Researcher: The target is the ribosomal silencing factor RsfS from an Omnitrophica bacterium: MLPKKIATTIRELAEDKKAEDVLILDVKKQSSFAHYFIITHGNTERHVTAIAENIASEMKKKGEPAWQVEGLRESKWVLLDFGSVVVHVFLKDIREFYALERLWGDAKRI

The starting binder is this nanobody: QVQLVESGGGLVQAGGSLRLSCAASGRTISIAIMGWFRQAQGKEREFVATILASNGKLYYTNSVKGRFTISRDDATNTVYLQMNSLKPEDTAIYYCAANSVPSSRDPRSESEYKYWGQGTQVTVSS

Structure prediction before any mutation:
């Protein structure tokens, strides 16, 4: 799949599990590794788990398995690395504290 | 999947300065925190300083405030610790530490750091 199609598909999968404030950043100009970052949150650890597991399992069914997954055990900040697309699923207060989207503030939002 | 390499340690007289560097390599797409811990002989490892990558917030242990400065070069994934007005009690092995996905809002806690360097010795003579 093309990177943008991967990113928009992941947004839909996150929304299917009621992920909040789903943000896609176009980072092609800022990153040597990825084309898109996706940032979203859930309200509880269990909600974060549900979002992250749905993305991982459904993308695997579509032939795009994650290269690696970090933080799923604790489900306070989960990173799903799809190579060209990197997904961050946060617990809400962890998202607010680290404010990862400020690091990429010059990136185009889509 | 992140490797950390410290440099810049050595022997210095009290009142002197050293600059430590820590270079991160590997797949460094999301390093959220990077910082420094130190361990003096016979003591537990203690927090020194950290920087949050995304918002630039700086944290220091009280004994180094005003003397040590942490900074980061995002282009090279390198963190620096400028140590001025060094004292014999600053003698320790200094470790660089980092994490991609910390799980709490307490960046001073050793348990928030997944990746560790091998350490570099700093010795301050009187």

How does it sit?

Modeller: All structures and binding effects here are computed predictions, not measurements. Numbering is sequential along each chain, not an antibody scheme.

In CDR1, Arg27 forms a salt bridge with target Asp81, and Ile29 rests against target Phe33 and Val86. In CDR2, Leu52 meets the target's helical Phe97 and Tyr98, while Ser54 and Asn55 hydrogen-bond to the backbone there. In CDR3, Val101 lies on the target's strand residues Glu70, Trp77 and Leu79, and Lys114 pairs with that glutamate.

Researcher: What happens with valine in place of Ile29 and serine in place of Asn55?

Modeller: Predicted binding is improved. The smaller Val29 still reaches target Phe33 and Val86. Ser55 gives up the bond to target Phe97, while neighbouring Ser54 switches its backbone bonding from target Tyr98 to Ala99 and Leu103. Either substitution could be responsible. This mutant becomes the reference, the best design so far, on which further mutants are built.

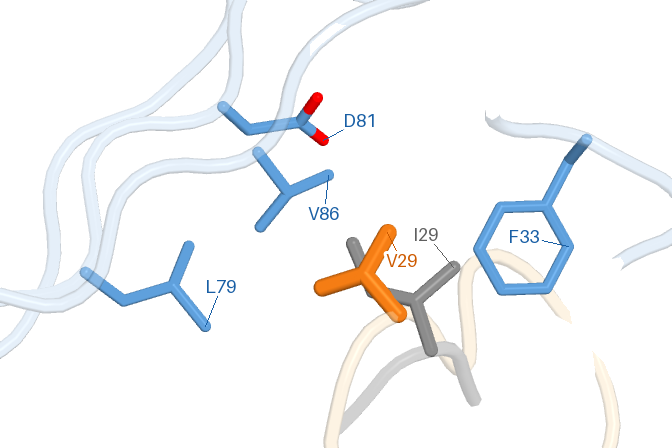
Valine (orange) in place of Ile29 (gray), with target Phe33, Leu79, Asp81 and Val86 (blue). These views use one predicted model apiece and draw its polar contacts as dashes; some don't hold up in repeat predictions, and the text doesn't count them.

Researcher: And tyrosine in place of Arg27, with threonine in place of Val29?

Modeller: That brings a large predicted loss. Arg27 touches target Trp67, pairs with Asp81 and bonds to the Gly83 backbone; uncharged tyrosine holds none of these. The more polar Thr29 trades target Phe33 for Leu79. The reference stays.

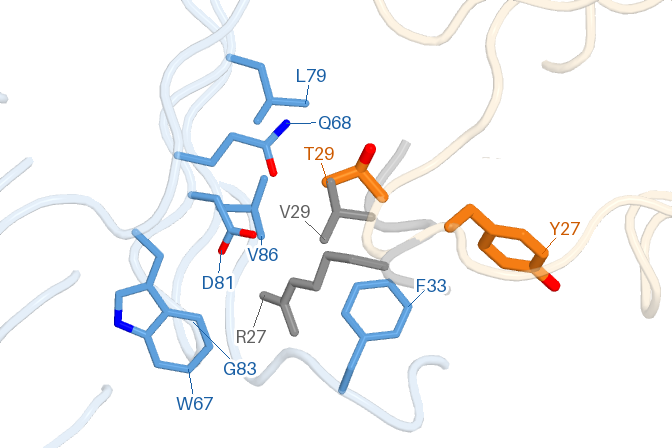
Tyrosine at 27 and threonine at 29, with target Phe33, Trp67, Asp81 and Val86.

Researcher: What about tryptophan in place of Val101 and arginine in place of Lys114?

Modeller: The predicted effect is strongly negative. Yet Trp101 keeps valine's partners, and Arg114 keeps the salt bridge to target Glu70. Binder Tyr115 loses its hydrogen bond to that glutamate, and Ser54 its bond to target Leu103, so the added bulk may shift the fit.

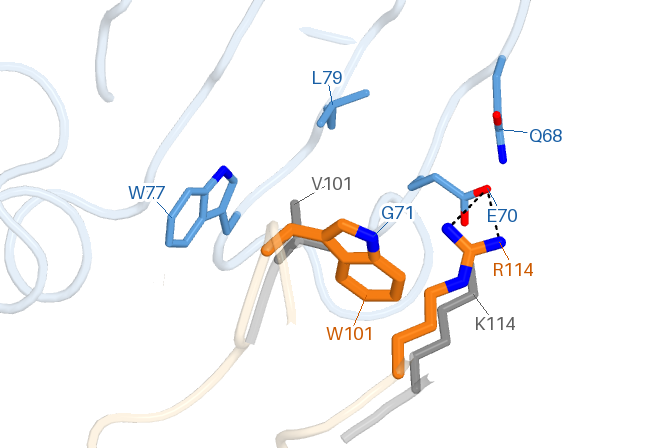
Tryptophan at 101 and arginine at 114, with target Glu70, Trp77 and Leu79.

Researcher: Methionine in place of Tyr59, and asparagine in place of Tyr115?

Modeller: Predicted binding is reduced. Position 59 loses only a marginal contact with target Phe97. Asn115, perhaps too short, drops the hydrogen bond to target Glu70, and the Lys114 salt bridge goes too. Neither substitution is kept.

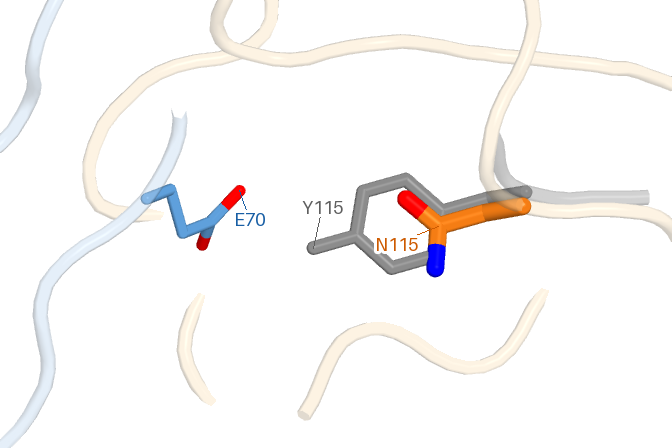
Asparagine in place of Tyr115, with target Glu70.

Researcher: How about phenylalanine in place of Tyr59 and leucine in place of Val101?

Modeller: The predicted loss is large. No reliable binding arrangement emerges, so there are no new contacts to compare. Leucine is hydrophobic like valine but longer, and may fit poorly against target Trp77 and Leu79.

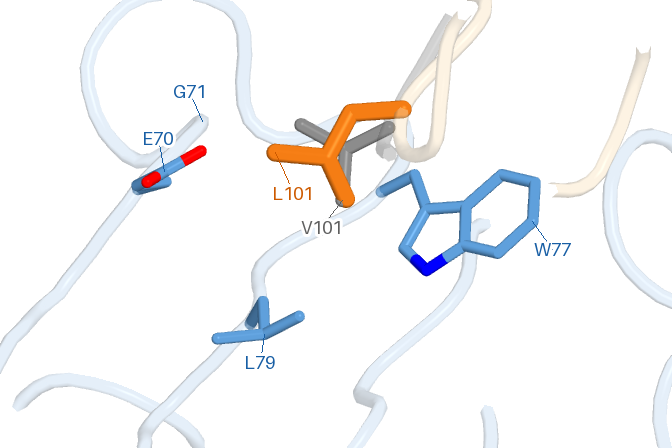
Leucine in place of Val101, with target Glu70, Trp77 and Leu79.

Researcher: Lysine in place of Ser54, together with isoleucine in place of Tyr115?

Modeller: Predicted binding is sharply reduced, and the binder's placement becomes uncertain. Ser54 sits close to the target backbone at Ala99 and Leu103, where lysine may lack room. Isoleucine also cannot supply tyrosine's hydrogen bond to target Glu70.

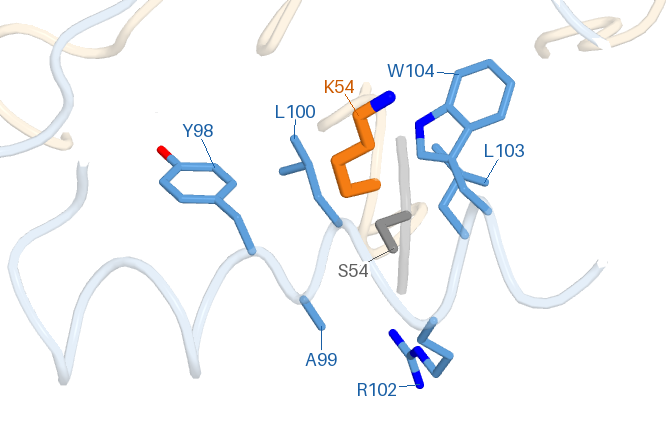
Lysine in place of Ser54, with target Ala99, Leu100 and Leu103.

Researcher: What comes of leucine in place of Ile33 and lysine in place of Pro102?

Modeller: A predicted gain. Leu33 still meets target Tyr98, whereas Lys102 abandons proline's contacts with target Trp77 and Tyr98 and only brushes Glu74. CDR1 resettles: Arg27 adds packing and a backbone hydrogen bond with target Phe33, and Ser30 takes over from Ala32 against target Trp77. That may outweigh the losses, which include Ser54's bonds to target Ala99 and Leu103. This is the new reference.

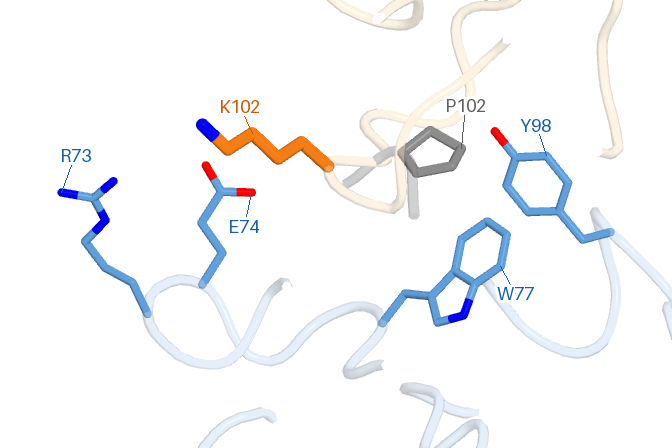
Lysine in place of Pro102, with target Glu74, Trp77 and Tyr98.

Researcher: And serine in place of Thr28, with proline in place of Leu33?

Modeller: The predicted effect is heavily negative, with no dependable complex. Thr28 only grazes target Phe33, but Leu33 leans on target Tyr98. Proline restricts the backbone and removes an amide hydrogen, so it could distort the end of CDR1.

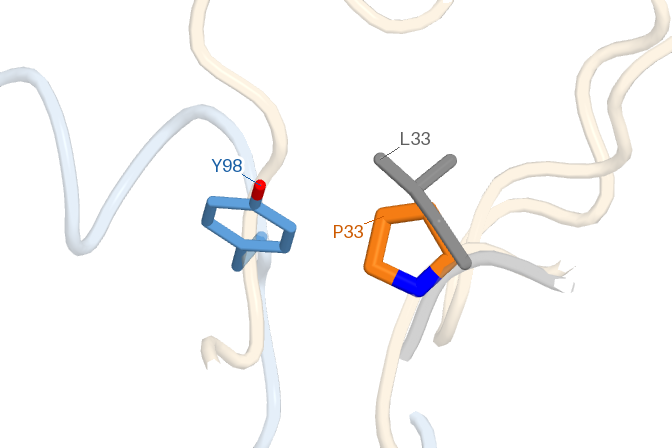
Proline in place of Leu33, overlaid on the reference pose, with target Tyr98.

Researcher: Phenylalanine in place of Arg27, and asparagine in place of Ser54?

Modeller: Predicted binding is greatly reduced, and the binder finds no convincing position. Phenylalanine cannot reproduce arginine's salt bridge to target Asp81 or its backbone bonds. Ser54 bonds to the target's Tyr98 backbone in this reference, and asparagine may crowd that spot.

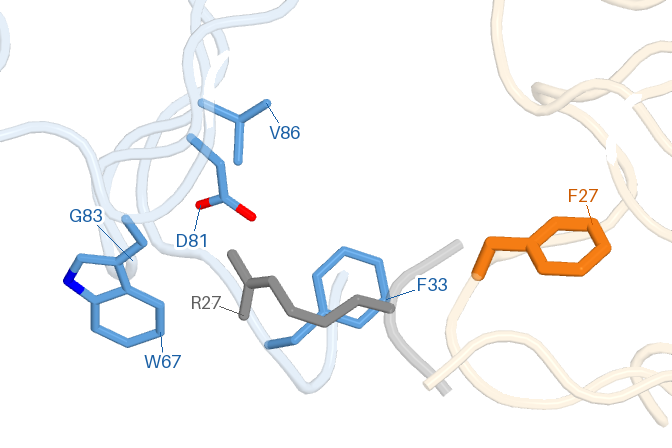
Phenylalanine in place of Arg27, overlaid on the reference pose, with target Phe33, Asp81 and Gly83.

Researcher: What about methionine in place of Leu52 and threonine in place of Val101?

Modeller: There is a large predicted loss. The binder sits differently, and neither new residue holds a consistent contact. Leu52's packing against target Phe97 and Tyr98 disappears, as does Val101's against Glu70 and Trp77. Threonine is about valine's size, so polarity might matter, but the methionine could equally be responsible.

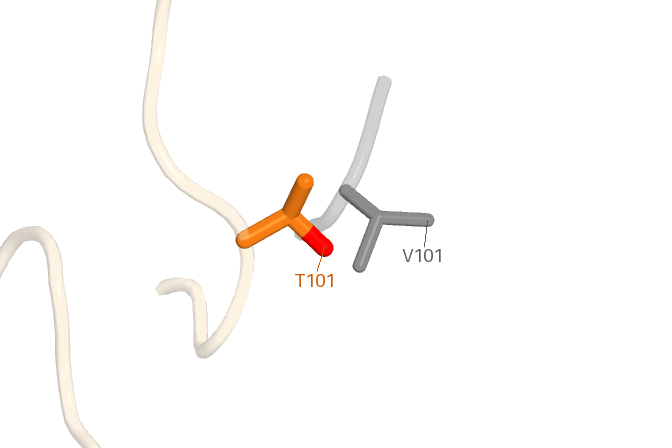
Threonine in place of Val101, with the old binder overlaid on the new pose and no target residue near enough to draw.

Researcher: Serine in place of both Asn99 and Arg105?

Modeller: The predicted effect is strongly negative. Ser99 loses asparagine's faint contacts with target Trp77 and Tyr98. Arg105 pairs with target Asp93 and lies along Ile94 and Phe97, but serine keeps only Phe97, probably for lack of reach. The reference stands.

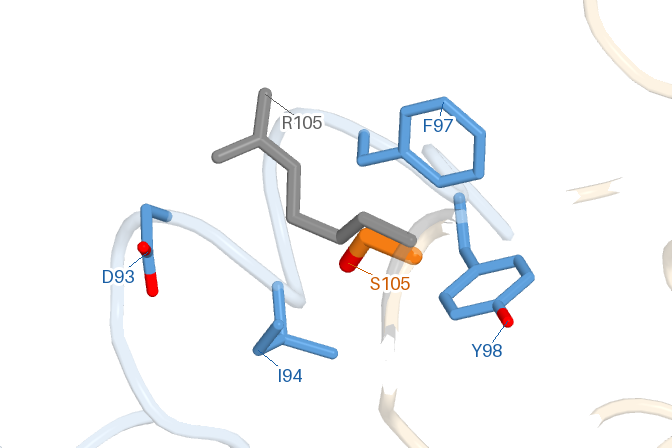
Serine in place of Arg105, with target Asp93, Ile94 and Phe97.

Researcher: Threonine in place of Ser103, and leucine in place of Arg105?

Modeller: Predicted binding is improved. Leu105 forfeits the salt bridge but keeps target Ile94 and Phe97, suggesting that covering this hydrophobic patch matters more than charge. Thr103 keeps Ile94 and leaves target Tyr98, against which binder Asn99 now packs. Both substitutions enter the reference, though their shares of the credit are unknown.

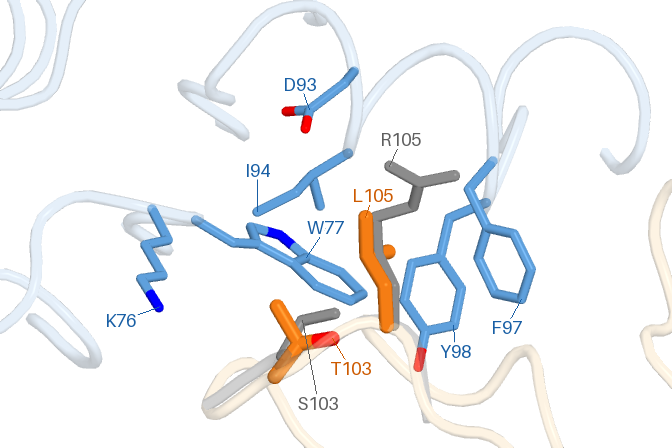
Threonine at 103 and leucine at 105, with target Asp93, Ile94, Phe97 and Tyr98.

Researcher: And glycine in place of Leu52, with valine in place of Leu105?

Modeller: That gives a steep predicted loss. Glycine has no side chain to cover target Phe97 and Tyr98, and the shorter Val105 misses target Ile94. New hydrogen bonds from binder Ser54 and Thr103 apparently cannot compensate.

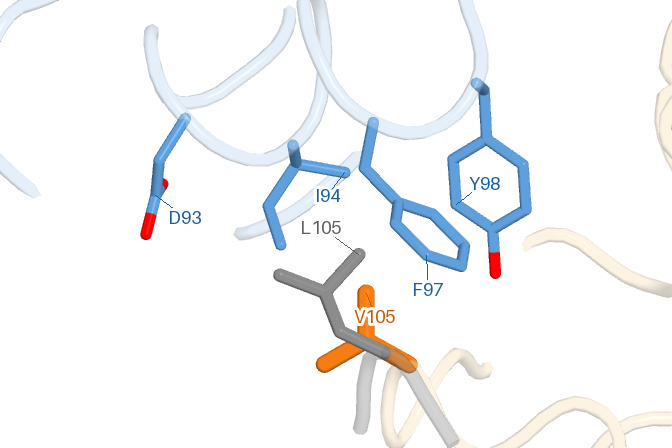
Valine in place of Leu105, with target Ile94 and Phe97.

Researcher: Tryptophan in place of Gly26, and methionine in place of Ser54?

Modeller: Predicted binding is much reduced, with no trustworthy placement. Gly26 lies at the edge of target Phe33, where tryptophan adds considerable bulk. Methionine lacks the hydroxyl of Ser54, which bonds to the target's Tyr98 backbone, and may be too large beside Ala99.

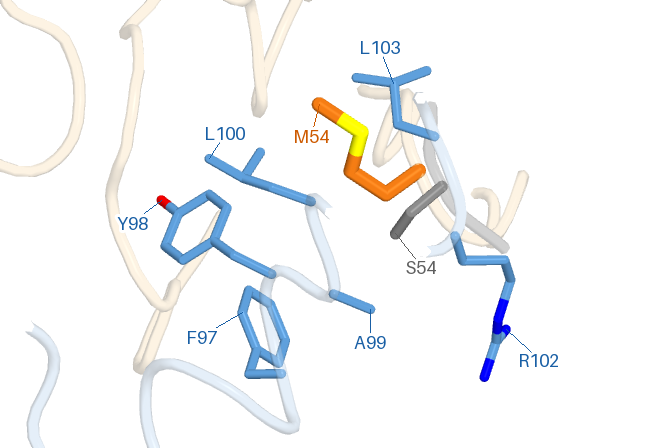
Methionine in place of Ser54, overlaid on the reference pose, with target Tyr98 and Ala99.

Researcher: What about serine in place of Thr103 and phenylalanine in place of Leu105?

Modeller: The predicted effect is very negative. Ser103 lets go of target Ile94, and binder Asn99 of target Tyr98. Phe105 retains both of leucine's partners, Ile94 and Phe97, so touching them is not enough. Its ring may displace neighbours, or threonine's methyl may be missed.

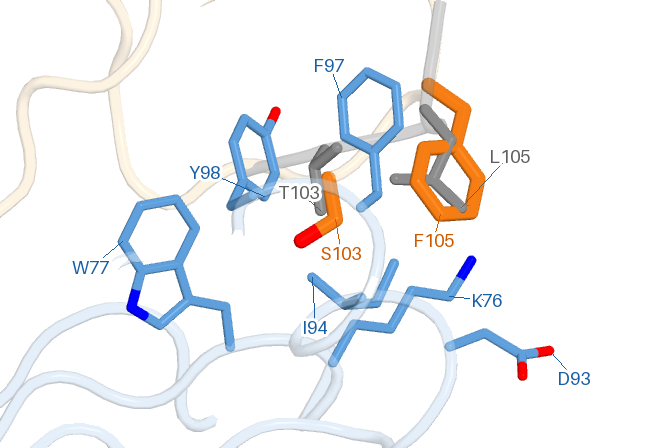
Serine at 103 and phenylalanine at 105, with target Ile94, Phe97 and Tyr98.

Researcher: Tryptophan in place of Arg27, and glutamate in place of Thr28?

Modeller: A large predicted loss follows, and no credible complex forms. This removes the positive partner of target Asp81 and puts a negative charge next to that position, which plausibly compounds the damage.

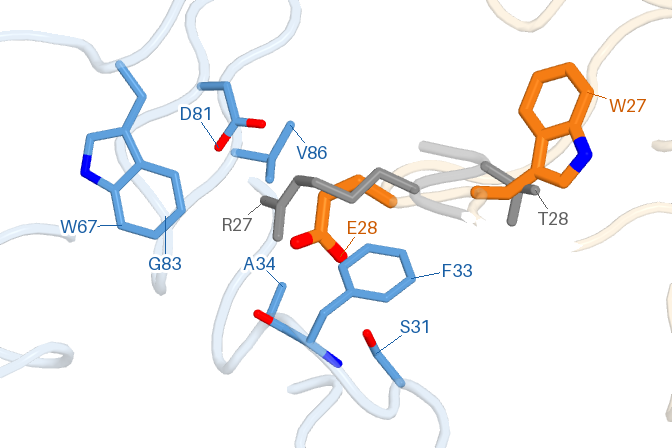
Tryptophan at 27 and glutamate at 28, overlaid on the reference pose, with target Phe33, Asp81 and Gly83.

Researcher: Tyrosine in place of Val101, and arginine in place of Glu112?

Modeller: Predicted binding is greatly reduced. Tyr101 keeps target Glu70 but exchanges Trp77 for Gly71. Arg112 preserves the hydrogen bond to target Tyr98 and reaches Phe97, yet binder Pro107 loses Phe97 and Thr103 loses Ile94. The larger side chains may unseat CDR3, and neither is kept.

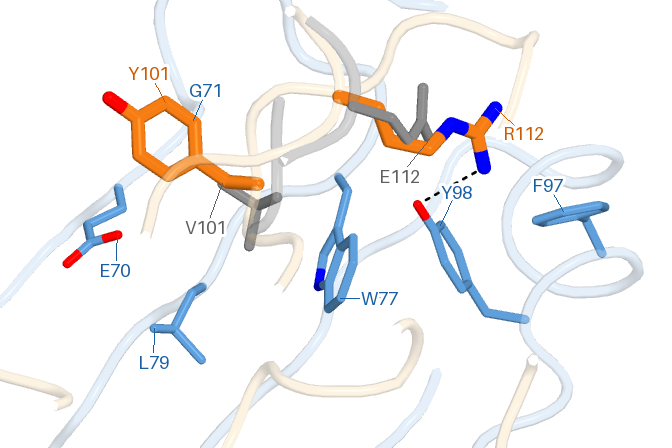
Tyrosine at 101 and arginine at 112, with target Glu70, Gly71, Trp77, Phe97 and Tyr98.

Researcher: Which design is best overall, then?

Modeller: The reference carrying Val29, Leu33, Ser55, Lys102, Thr103 and Leu105. Its interface is confidently modelled, and its predicted binding is greatly improved over the start: QVQLVESGGGLVQAGGSLRLSCAASGRTVSIALMGWFRQAQGKEREFVATILASSGKLYYTNSVKGRFTISRDDATNTVYLQMNSLKPEDTAIYYCAANSVKTSLDPRSESEYKYWGQGTQVTVSS

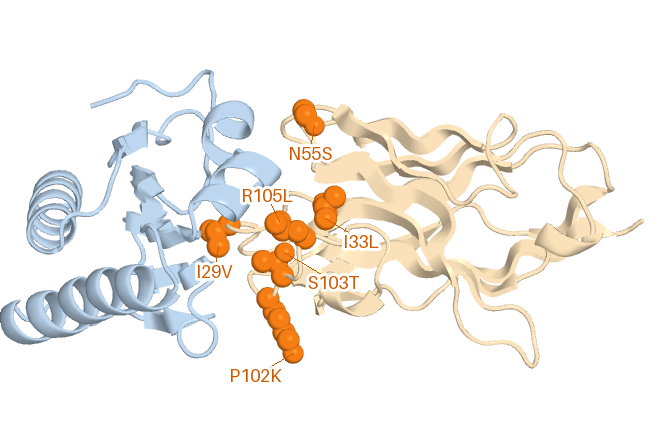
The whole final complex, with the target pale blue, the binder pale orange and side chains that differ from the start as orange spheres.

Researcher: What does this target want from a binder?

Modeller: The predictions favor closely fitted aliphatic side chains on its hydrophobic surfaces: Val29 against target Phe33, Leu79 and Val86; Val101 against target Trp77; Leu52 against target Phe97 and Tyr98; and Leu105, beside Thr103, against target Ile94 and Phe97. They also favor arginine at 27 for target Asp81 and a small serine at 54 for the target backbone. The final design adds a hydrogen bond from Glu112 to target Tyr98, while the salt bridge to target Asp93 appears dispensable.

They disfavor aromatics at 27, larger residues at 54, larger or polar ones at 101, and trimming the leucines at 52 and 105. Since every mutant pairs two substitutions, these preferences are inferences, firmest where different replacements at one position agree.